Client: The target is an ester cyclase from Flavobacteriaceae: MKTIENRKKVAEEFFRAYKNQDIKKAISLASKEGTFRYIPLGENGIGKIKGEEGTTWADIATALIGSFPDLTNDVKNISIDNQGNAIVQVFIGGTQEKEILGIPSKGKYYNVEHLFILNINDDGLIERITSYWDNWDWFQQIGYNPS

The starting minibinder is: SDFFDEDWSEAAVRILARMMLKRRKRVLEFFAEGLGERNEENERLFDELEELYNADEFDSKRAQEVIRKILRLKHRLAGRLSPESQRIFRLYFQ

Here is the predicted structure of the unmutated complex.
Amino acid sequence: MKTIENRKKVAEEFFRAYKNQDIKKAISLASKEGTFRYIPLGENGIGKIKGEEGTTWADIATALIGSFPDLTNDVKNISIDNQGNAIVQVFIGGTQEKEILGIPSKGKYYNVEHLFILNINDDGLIERITSYWDNWDWFQQIGYNPS
Amino acid sequence: SDFFDEDWSEAAVRILARMMLKRRKRVLEFFAEGLGERNEENERLFDELEELYNADEFDSKRAQEVIRKILRLKHRLAGRLSPESQRIFRLYFQ
Repeated sequence: MKTIENRKKVAEEFFRAYKNQDIKKAISLASKEGTFRYIPLGENGIGKIKGEEGTTWADIATALIGSFPDLTNDVKNISIDNQGNAIVQVFIGGTQEKEILGIPSKGKYYNVEHLFILNINDDGLIERITSYWDNWDWFQQIGYNPS
Repeated sequence: SDFFDEDWSEAAVRILARMMLKRRKRVLEFFAEGLGERNEENERLFDELEELYNADEFDSKRAQEVIRKILRLKHRLAGRLSPESQRIFRLYFQ
């Protein structure tokens, strides 16, 4: 079993890679069969972290960087729970330059608090990414008013 | 399986509580519209969550129970909506 410090390091490396927009490095930290669930995206936010099957976390991250080329993150806290999983408070944001998810760009900046839970296995690889954020907050910041 | 039915660590519950408190006004408006009236019991759920969040010691078990009550009501009222409206609700309130 990896130490608390080692597990925090995995989470730090993941968000550092993501902040640098190095998606290849970010997904290298995950097991081959690792999964993700982005709760606010419902069924469209469930899949593998990487690979060729379906829509992956890597696909979503790449699309988000494409729409927000200055996408970045600011990790505020990482704690390790009693099961060895990393609990991350992180603010993710950027300035919209292209349409995403049918949402036209108004050139607005967003910065939204996210909960991330990284389930890390005994080999130090991420087996599951779960994330929750307030979609209404995101919509308000980017100027989207769905009807 | 509902994400919120699992037992979550204190750190996760604290983050969820903060996010939920930020959305208090919009969630309470949805509850009032769905029930056809303003309901002070629902407002007290958010009052309690805020008190728990701001307390010197965070009672994460009780906070998670309050969060689950709020989510169960959101789910119940959303279930009265059309499938299209339910999809929109998930985008707005998840």

Consultant: All structures and binding effects here are computed, not measured.

Client: Binder M19, in helix 1, rests against target E113, H114, L115 and Y132. Is M19R worth pursuing for binding?

Consultant: No, it is predicted to bind far worse than the start. No reliable pose emerges, so the contacts are unknown, but a charge probably suits this partly hydrophobic site poorly, even beside target E113.

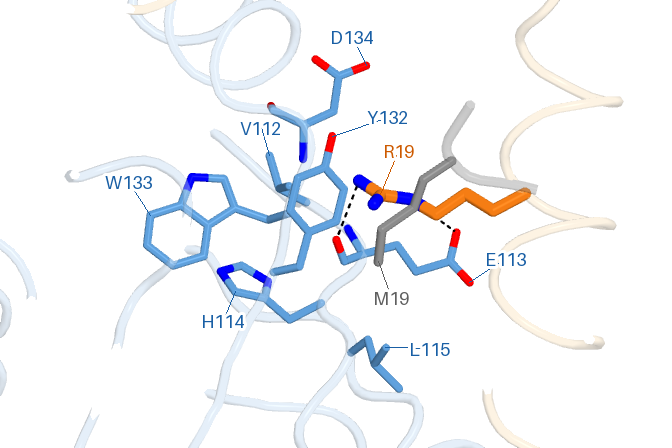
M19R near target E113, L115 and Y132, with the old side chain gray, the new one orange and target residues blue. Only one of the repeated predictions is pictured each time, with dashes for its possible hydrogen bonds; only those that persist from model to model count as bonds in the text.

Client: Binder F3, in a loop, touches target I39 and T130. Binder L91, in helix 4, touches target F139 and hydrogen-bonds through its backbone to N135. Would F3I with L91R impair recognition?

Consultant: No, predicted recognition stays about steady, and neither is kept. I3 meets target R37, while R91 has no lasting contact. The binder shifts, losing some contacts but bringing its F30 to target W136 and its L71 and K74 to target Y132, which may compensate.

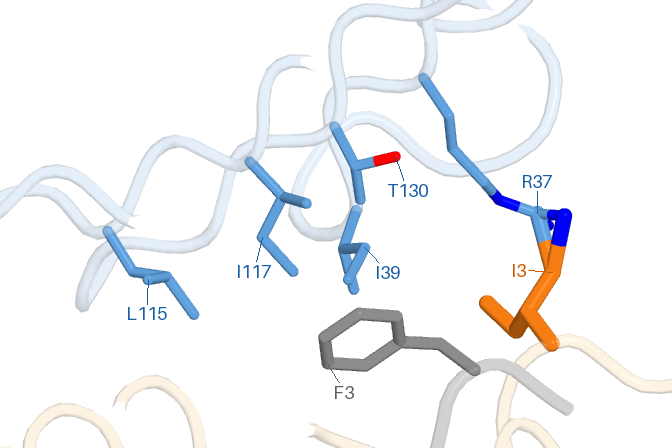
F3I with target R37, I39 and T130.

Client: How does M19Y, replacing the methionine against target E113, H114, L115 and Y132, alter the interaction?

Consultant: The predicted interaction is greatly diminished. Tyrosine keeps those neighbours and hydrogen-bonds to target E113 and the H114 backbone. However, the pose moves, and binder F4, A12 and I15 lose contacts. Accommodating the ring may cost more than the bonds repay.

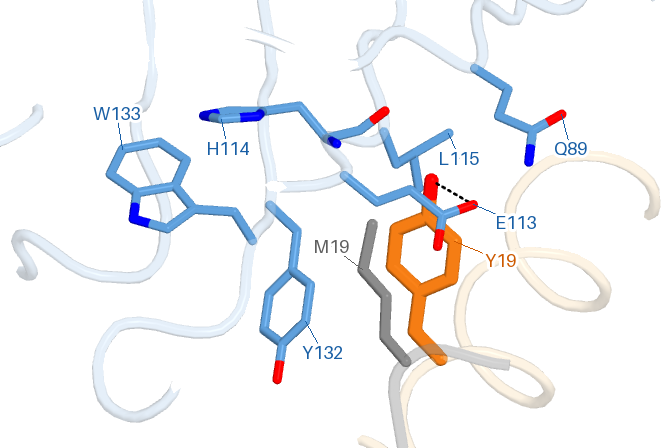
M19Y with target E113, H114, L115 and Y132.

Client: Binder F4, in a loop, leans on target Y132. What is your verdict on F4L?

Consultant: Neutral; predicted binding is about flat, so F4 stays. The pose shifts and leucine finds no stable partner, suggesting that the original aromatic contact adds little.

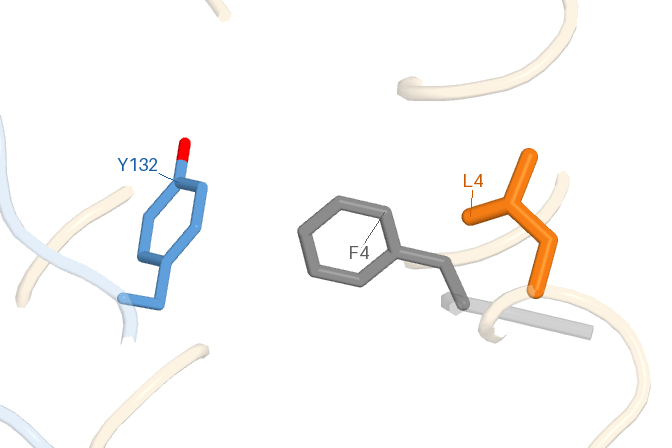
F4L with target Y132.

Client: In helix 1, binder I15 touches target Q89 and L115, and binder M19 shares that leucine. Is I15Y with M19N worth pursuing?

Consultant: No, the pair is predicted to bind far worse, with no dependable placement. Disrupted hydrophobic packing is plausible, but this design cannot apportion the blame.

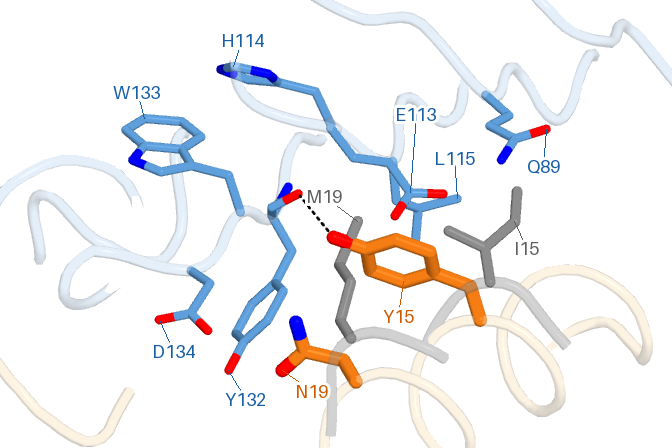
I15Y and M19N with target Q89, E113, L115 and Y132.

Client: Suppose I say M19W, replacing the methionine on target E113, H114, L115 and Y132, would impair recognition. True?

Consultant: True, predicted recognition is impaired. Tryptophan hydrogen-bonds to target E113 and touches Y132 and W133, but target L115 loses its packing with binder positions 16 and 19. The ring is probably too bulky, though its hydrophobicity may explain why it suffers less than tyrosine.

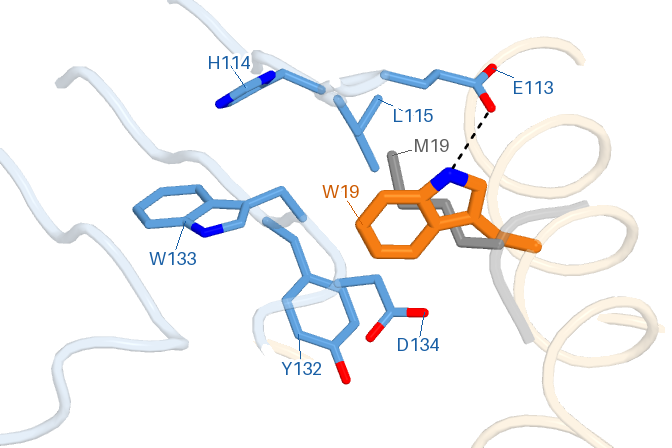
M19W with target E113, L115, Y132 and W133.

Client: S1, at the binder's N-terminus, has no regular target contact. How does S1Q alter the interaction?

Consultant: It leaves the predicted interaction essentially unaltered and is not kept. Glutamine only grazes target R128. In a shifted pose, binder W8 and A12 gain contacts while F3, F4 and I15 lose some, perhaps an even trade.

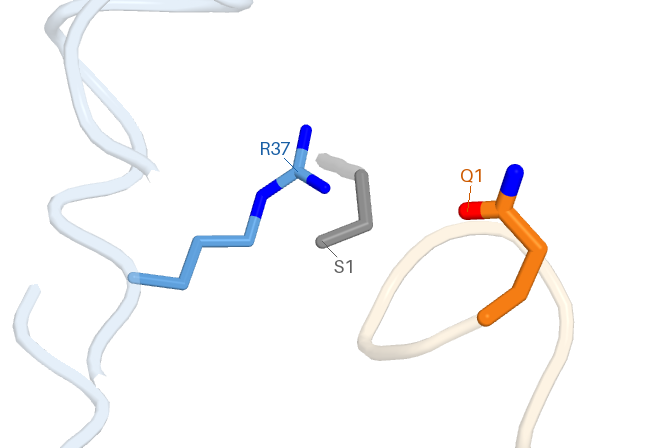
S1Q with target R37, the old binder laid onto the new pose.

Client: What verdict would you give M19N alone, at the site against target E113, H114, L115 and Y132?

Consultant: Unfavourable; predicted binding falls steeply, and no trustworthy pose forms. Asparagine is thus damaging even without I15Y, probably because a short polar amide cannot replace methionine's nonpolar surface.

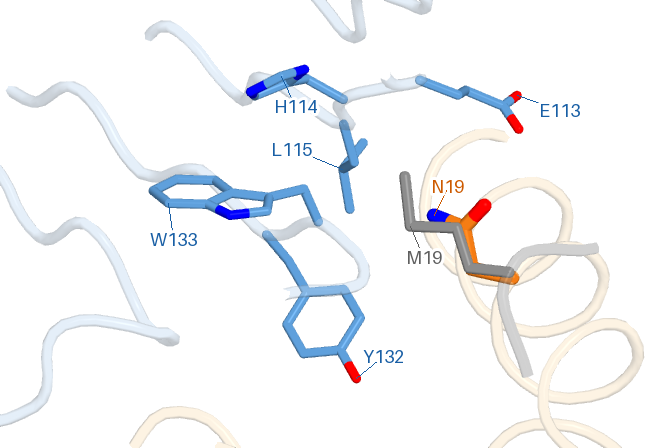
M19N with target E113, H114, L115 and Y132.

Client: Binder L91 contacts target F139 and bonds through its backbone to N135. Is L91Q worth pursuing?

Consultant: Not for binding, which is predicted to be about unchanged. Glutamine merely brushes target L41, G42, N44 and N135. Binder Y92 takes up the contact with target F139, which may cover the loss.

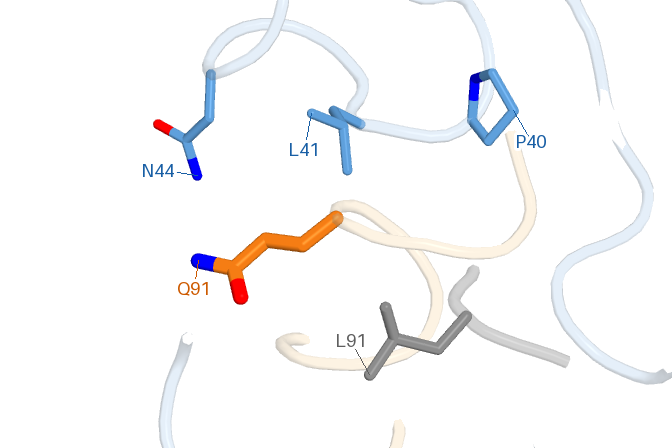
L91Q with target P40, L41 and N44, the old binder overlaid on the new pose.

Client: Binder A12, in helix 1, sits against target L115. Would A12D impair recognition?

Consultant: Yes, severely, according to the prediction. Aspartate lies against target I87 and I117 and close to D81, while binder F4 and A11 lose contacts. Placing a carboxylate among hydrophobic groups and near another negative charge is probably costly on both counts.

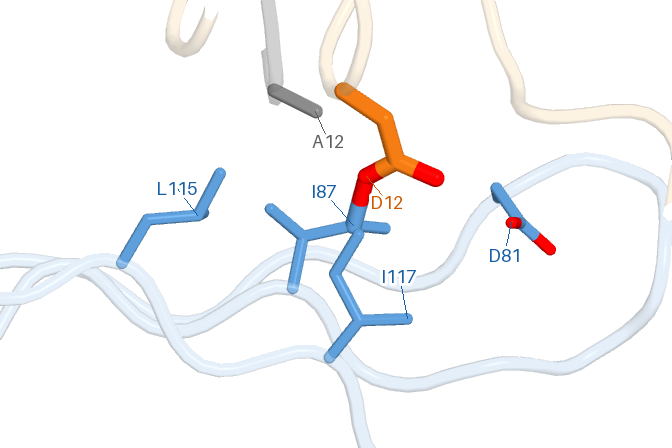
A12D with target D81, I87, L115 and I117.

Client: How does M19K, in place of the methionine touching target E113, H114, L115 and Y132, alter the interaction?

Consultant: The predicted interaction is sharply diminished, with no credible pose. As with arginine, the nearby glutamate apparently cannot make up for burying a charge. The start remains the best design so far.

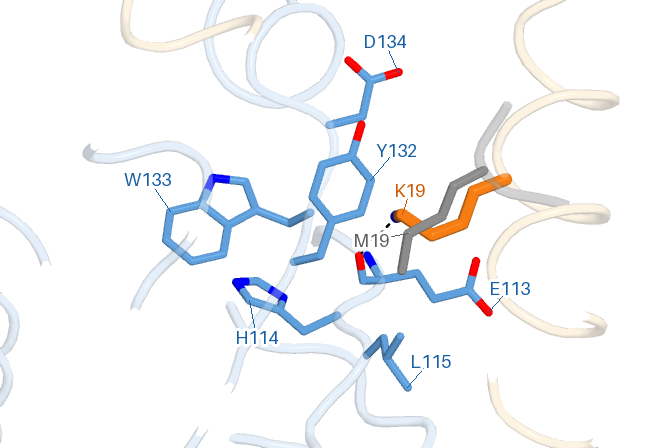
M19K with target E113, L115, Y132 and D134.

Client: Binder R23, in helix 1, lies against target D134 and forms a salt bridge with it. Your verdict on R23Q?

Consultant: Favourable; predicted binding goes up, making this the best design so far. Glutamine still touches target D134, now with a hydrogen bond. Binder A12 gains target I87 and binder Y92 gains target F139, while binder F4 and L16 lose contacts. The neutral amide may be cheaper to strip of water than arginine, though the contacts do not settle the reason.

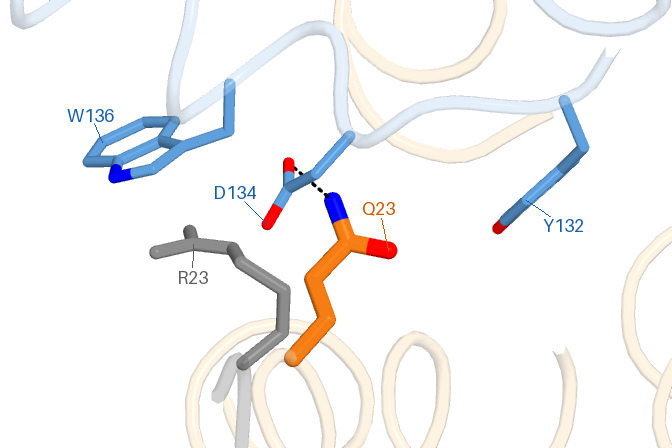
R23Q with target Y132, D134 and W136.

Client: With R23Q carried forward, binder M19 still meets target E113, H114, L115 and Y132. Is M19I worth pursuing?

Consultant: Yes, it is predicted to bind better, and joins R23Q in the best design so far. Isoleucine nestles against target E113, Y132 and W133, and binder Q94 picks up target P40. A compact, less flexible hydrocarbon probably fits here without the penalty of a polar group or large ring.

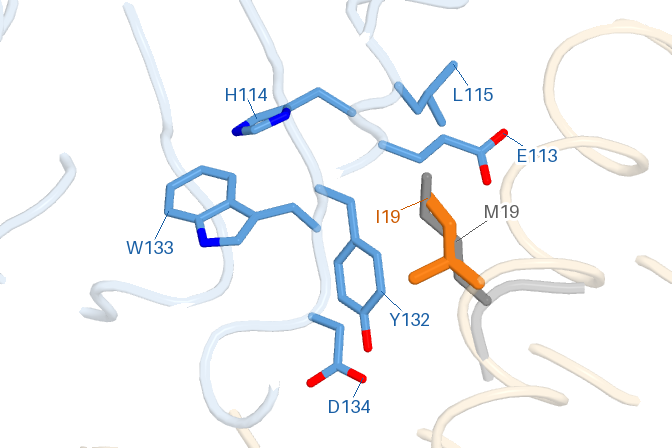
M19I with target E113, Y132 and W133.

Client: Binder A12 now touches target I87 and I117, while binder L91 touches target F139 and P146 and bonds to N135. A12L with L91Y would impair recognition: true?

Consultant: True, predicted recognition is weaker than for the best design so far, so both are dropped. L12 adds target L115, Y91 keeps leucine's partners, and binder F3 gains target I117. These contacts do not explain the decline. Crowding is possible, but neither mutation is isolated.

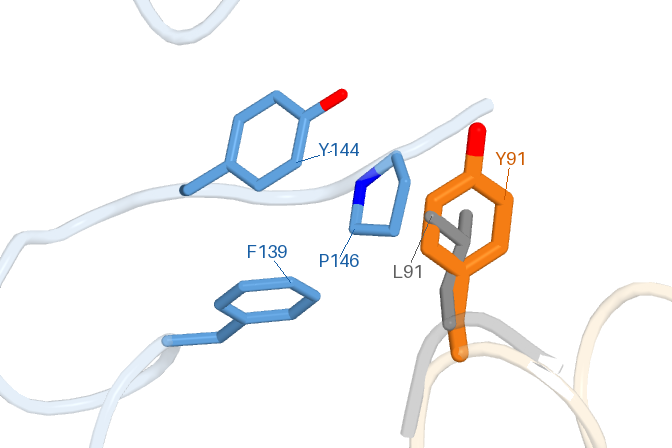
L91Y with target F139, Y144 and P146.

Client: Binder A11, in helix 1, rests on target I87. How does A11I alter the interaction?

Consultant: The predicted interaction is diminished, so alanine stays. Despite its size, isoleucine only skims target N77, S79 and I87. A small side chain probably lets the helix sit more snugly against the target's strands.

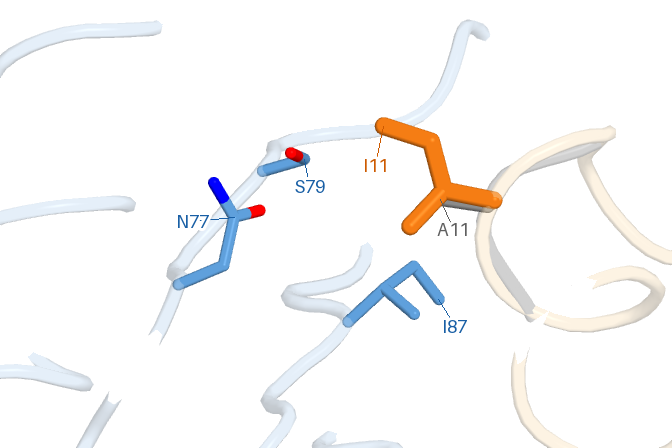
A11I with target N77, S79 and I87.

Client: Binder R26, in helix 1, lies on target W136, and binder L91 contacts target N135, F139 and P146. What verdict would you give R26I with L91F?

Consultant: Neutral; predicted binding is about flat, and neither is retained. I26 still meets target W136. F91 keeps target N135 and P146 but loses F139, and binder Q94 leaves target P40. Both positions may be tolerant, although opposing effects could cancel.

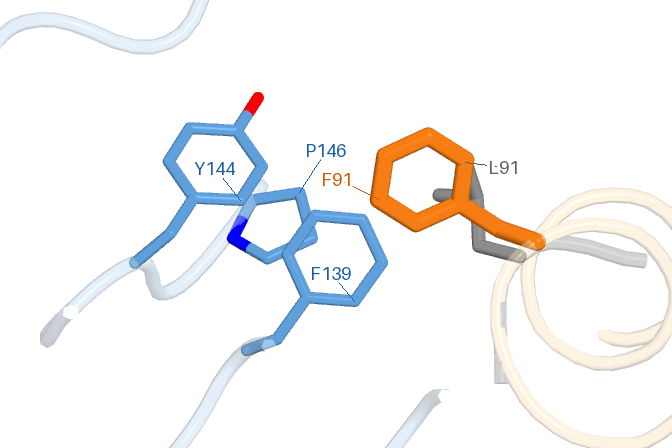
L91F with target F139, Y144 and P146.

Client: Binder L16, in helix 1, touches target Y132, while binder L71, in helix 3, has no persistent target contact. Is L16A with L71Y worth pursuing?

Consultant: Yes, the pair is predicted to bind better, and both enter the best design so far. A16 still touches target Y132, and Y71 hydrogen-bonds to target R37. Binder W8 gains target L115, while binder R87 loses a hydrogen bond to the backbone of target S147. Alanine may make room and tyrosine may supply a polar anchor, but their contributions cannot be separated.

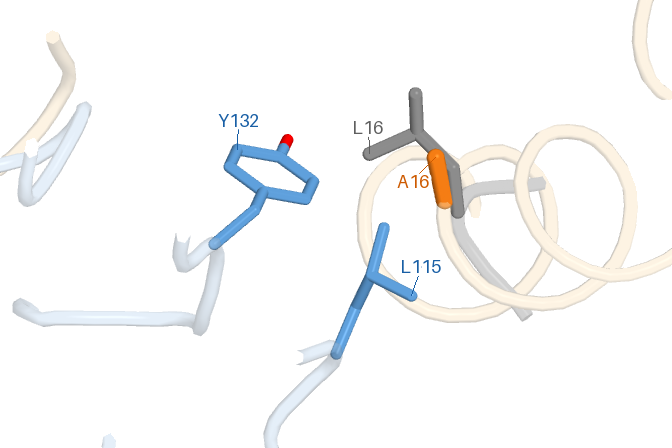
L16A with target L115 and Y132.

Client: Q94, at the binder's C-terminus, touches target P40 and hydrogen-bonds to its backbone. Would Q94W impair recognition?

Consultant: No, predicted recognition holds about steady, and glutamine stays. Tryptophan lies against target P40 and G42 without the hydrogen bond, so broader packing may simply offset the lost bond.

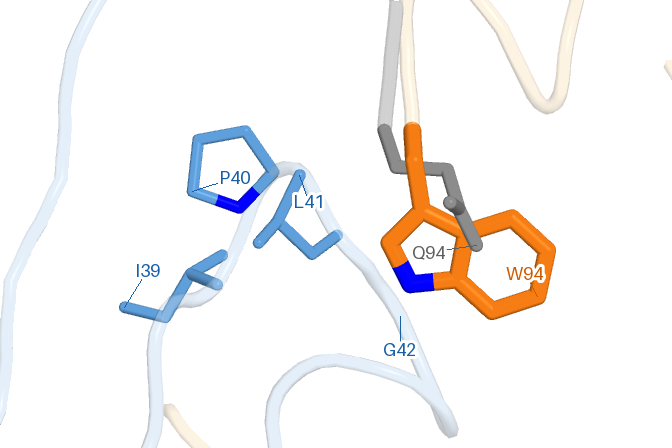
Q94W with target I39, P40, L41 and G42.

Client: Which design comes out best overall?

Consultant: The one carrying L16A, M19I, R23Q and L71Y, which is predicted to bind far better than the start and has a confidently modelled interface. Its sequence is: SDFFDEDWSEAAVRIAARIMLKQRKRVLEFFAEGLGERNEENERLFDELEELYNADEFDSKRAQEVIRKIYRLKHRLAGRLSPESQRIFRLYFQ

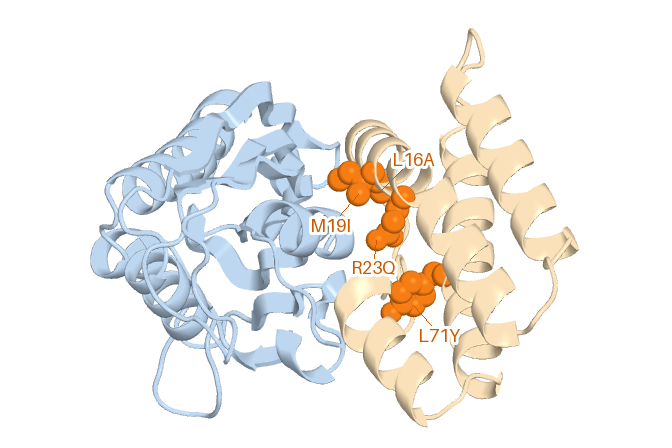
The whole final complex, with the target pale blue, the binder pale orange and side chains that differ from the start as orange spheres.

Client: What does this target want from a binder?

Consultant: The predictions favor a binder whose helix 1 fits closely against target I87, L115, I117 and Y132. That means alanine at binder positions 11 and 12, hydrophobic support from W8 and I15, and an aliphatic side chain at 19, with isoleucine ahead of methionine. Alongside, binder R18 forms a salt bridge with target E113, while glutamine at binder 23 suits target D134 better than arginine. Binder A16 and Y71 are favored as a pair, with the tyrosine reaching target R37.

Binder R26 and residues 91 to 93 cover the patch around target N135, W136, F139 and P146, although position 91 accepts glutamine with little predicted effect. The mutations at the binder's two ends bring no clear gain.

The predictions argue against charged, polar or aromatic side chains at binder 19, aspartate at 12, and a bulky branched residue at 11. Extra hydrogen bonds or contacts do not appear to help when they come at the expense of that close fit.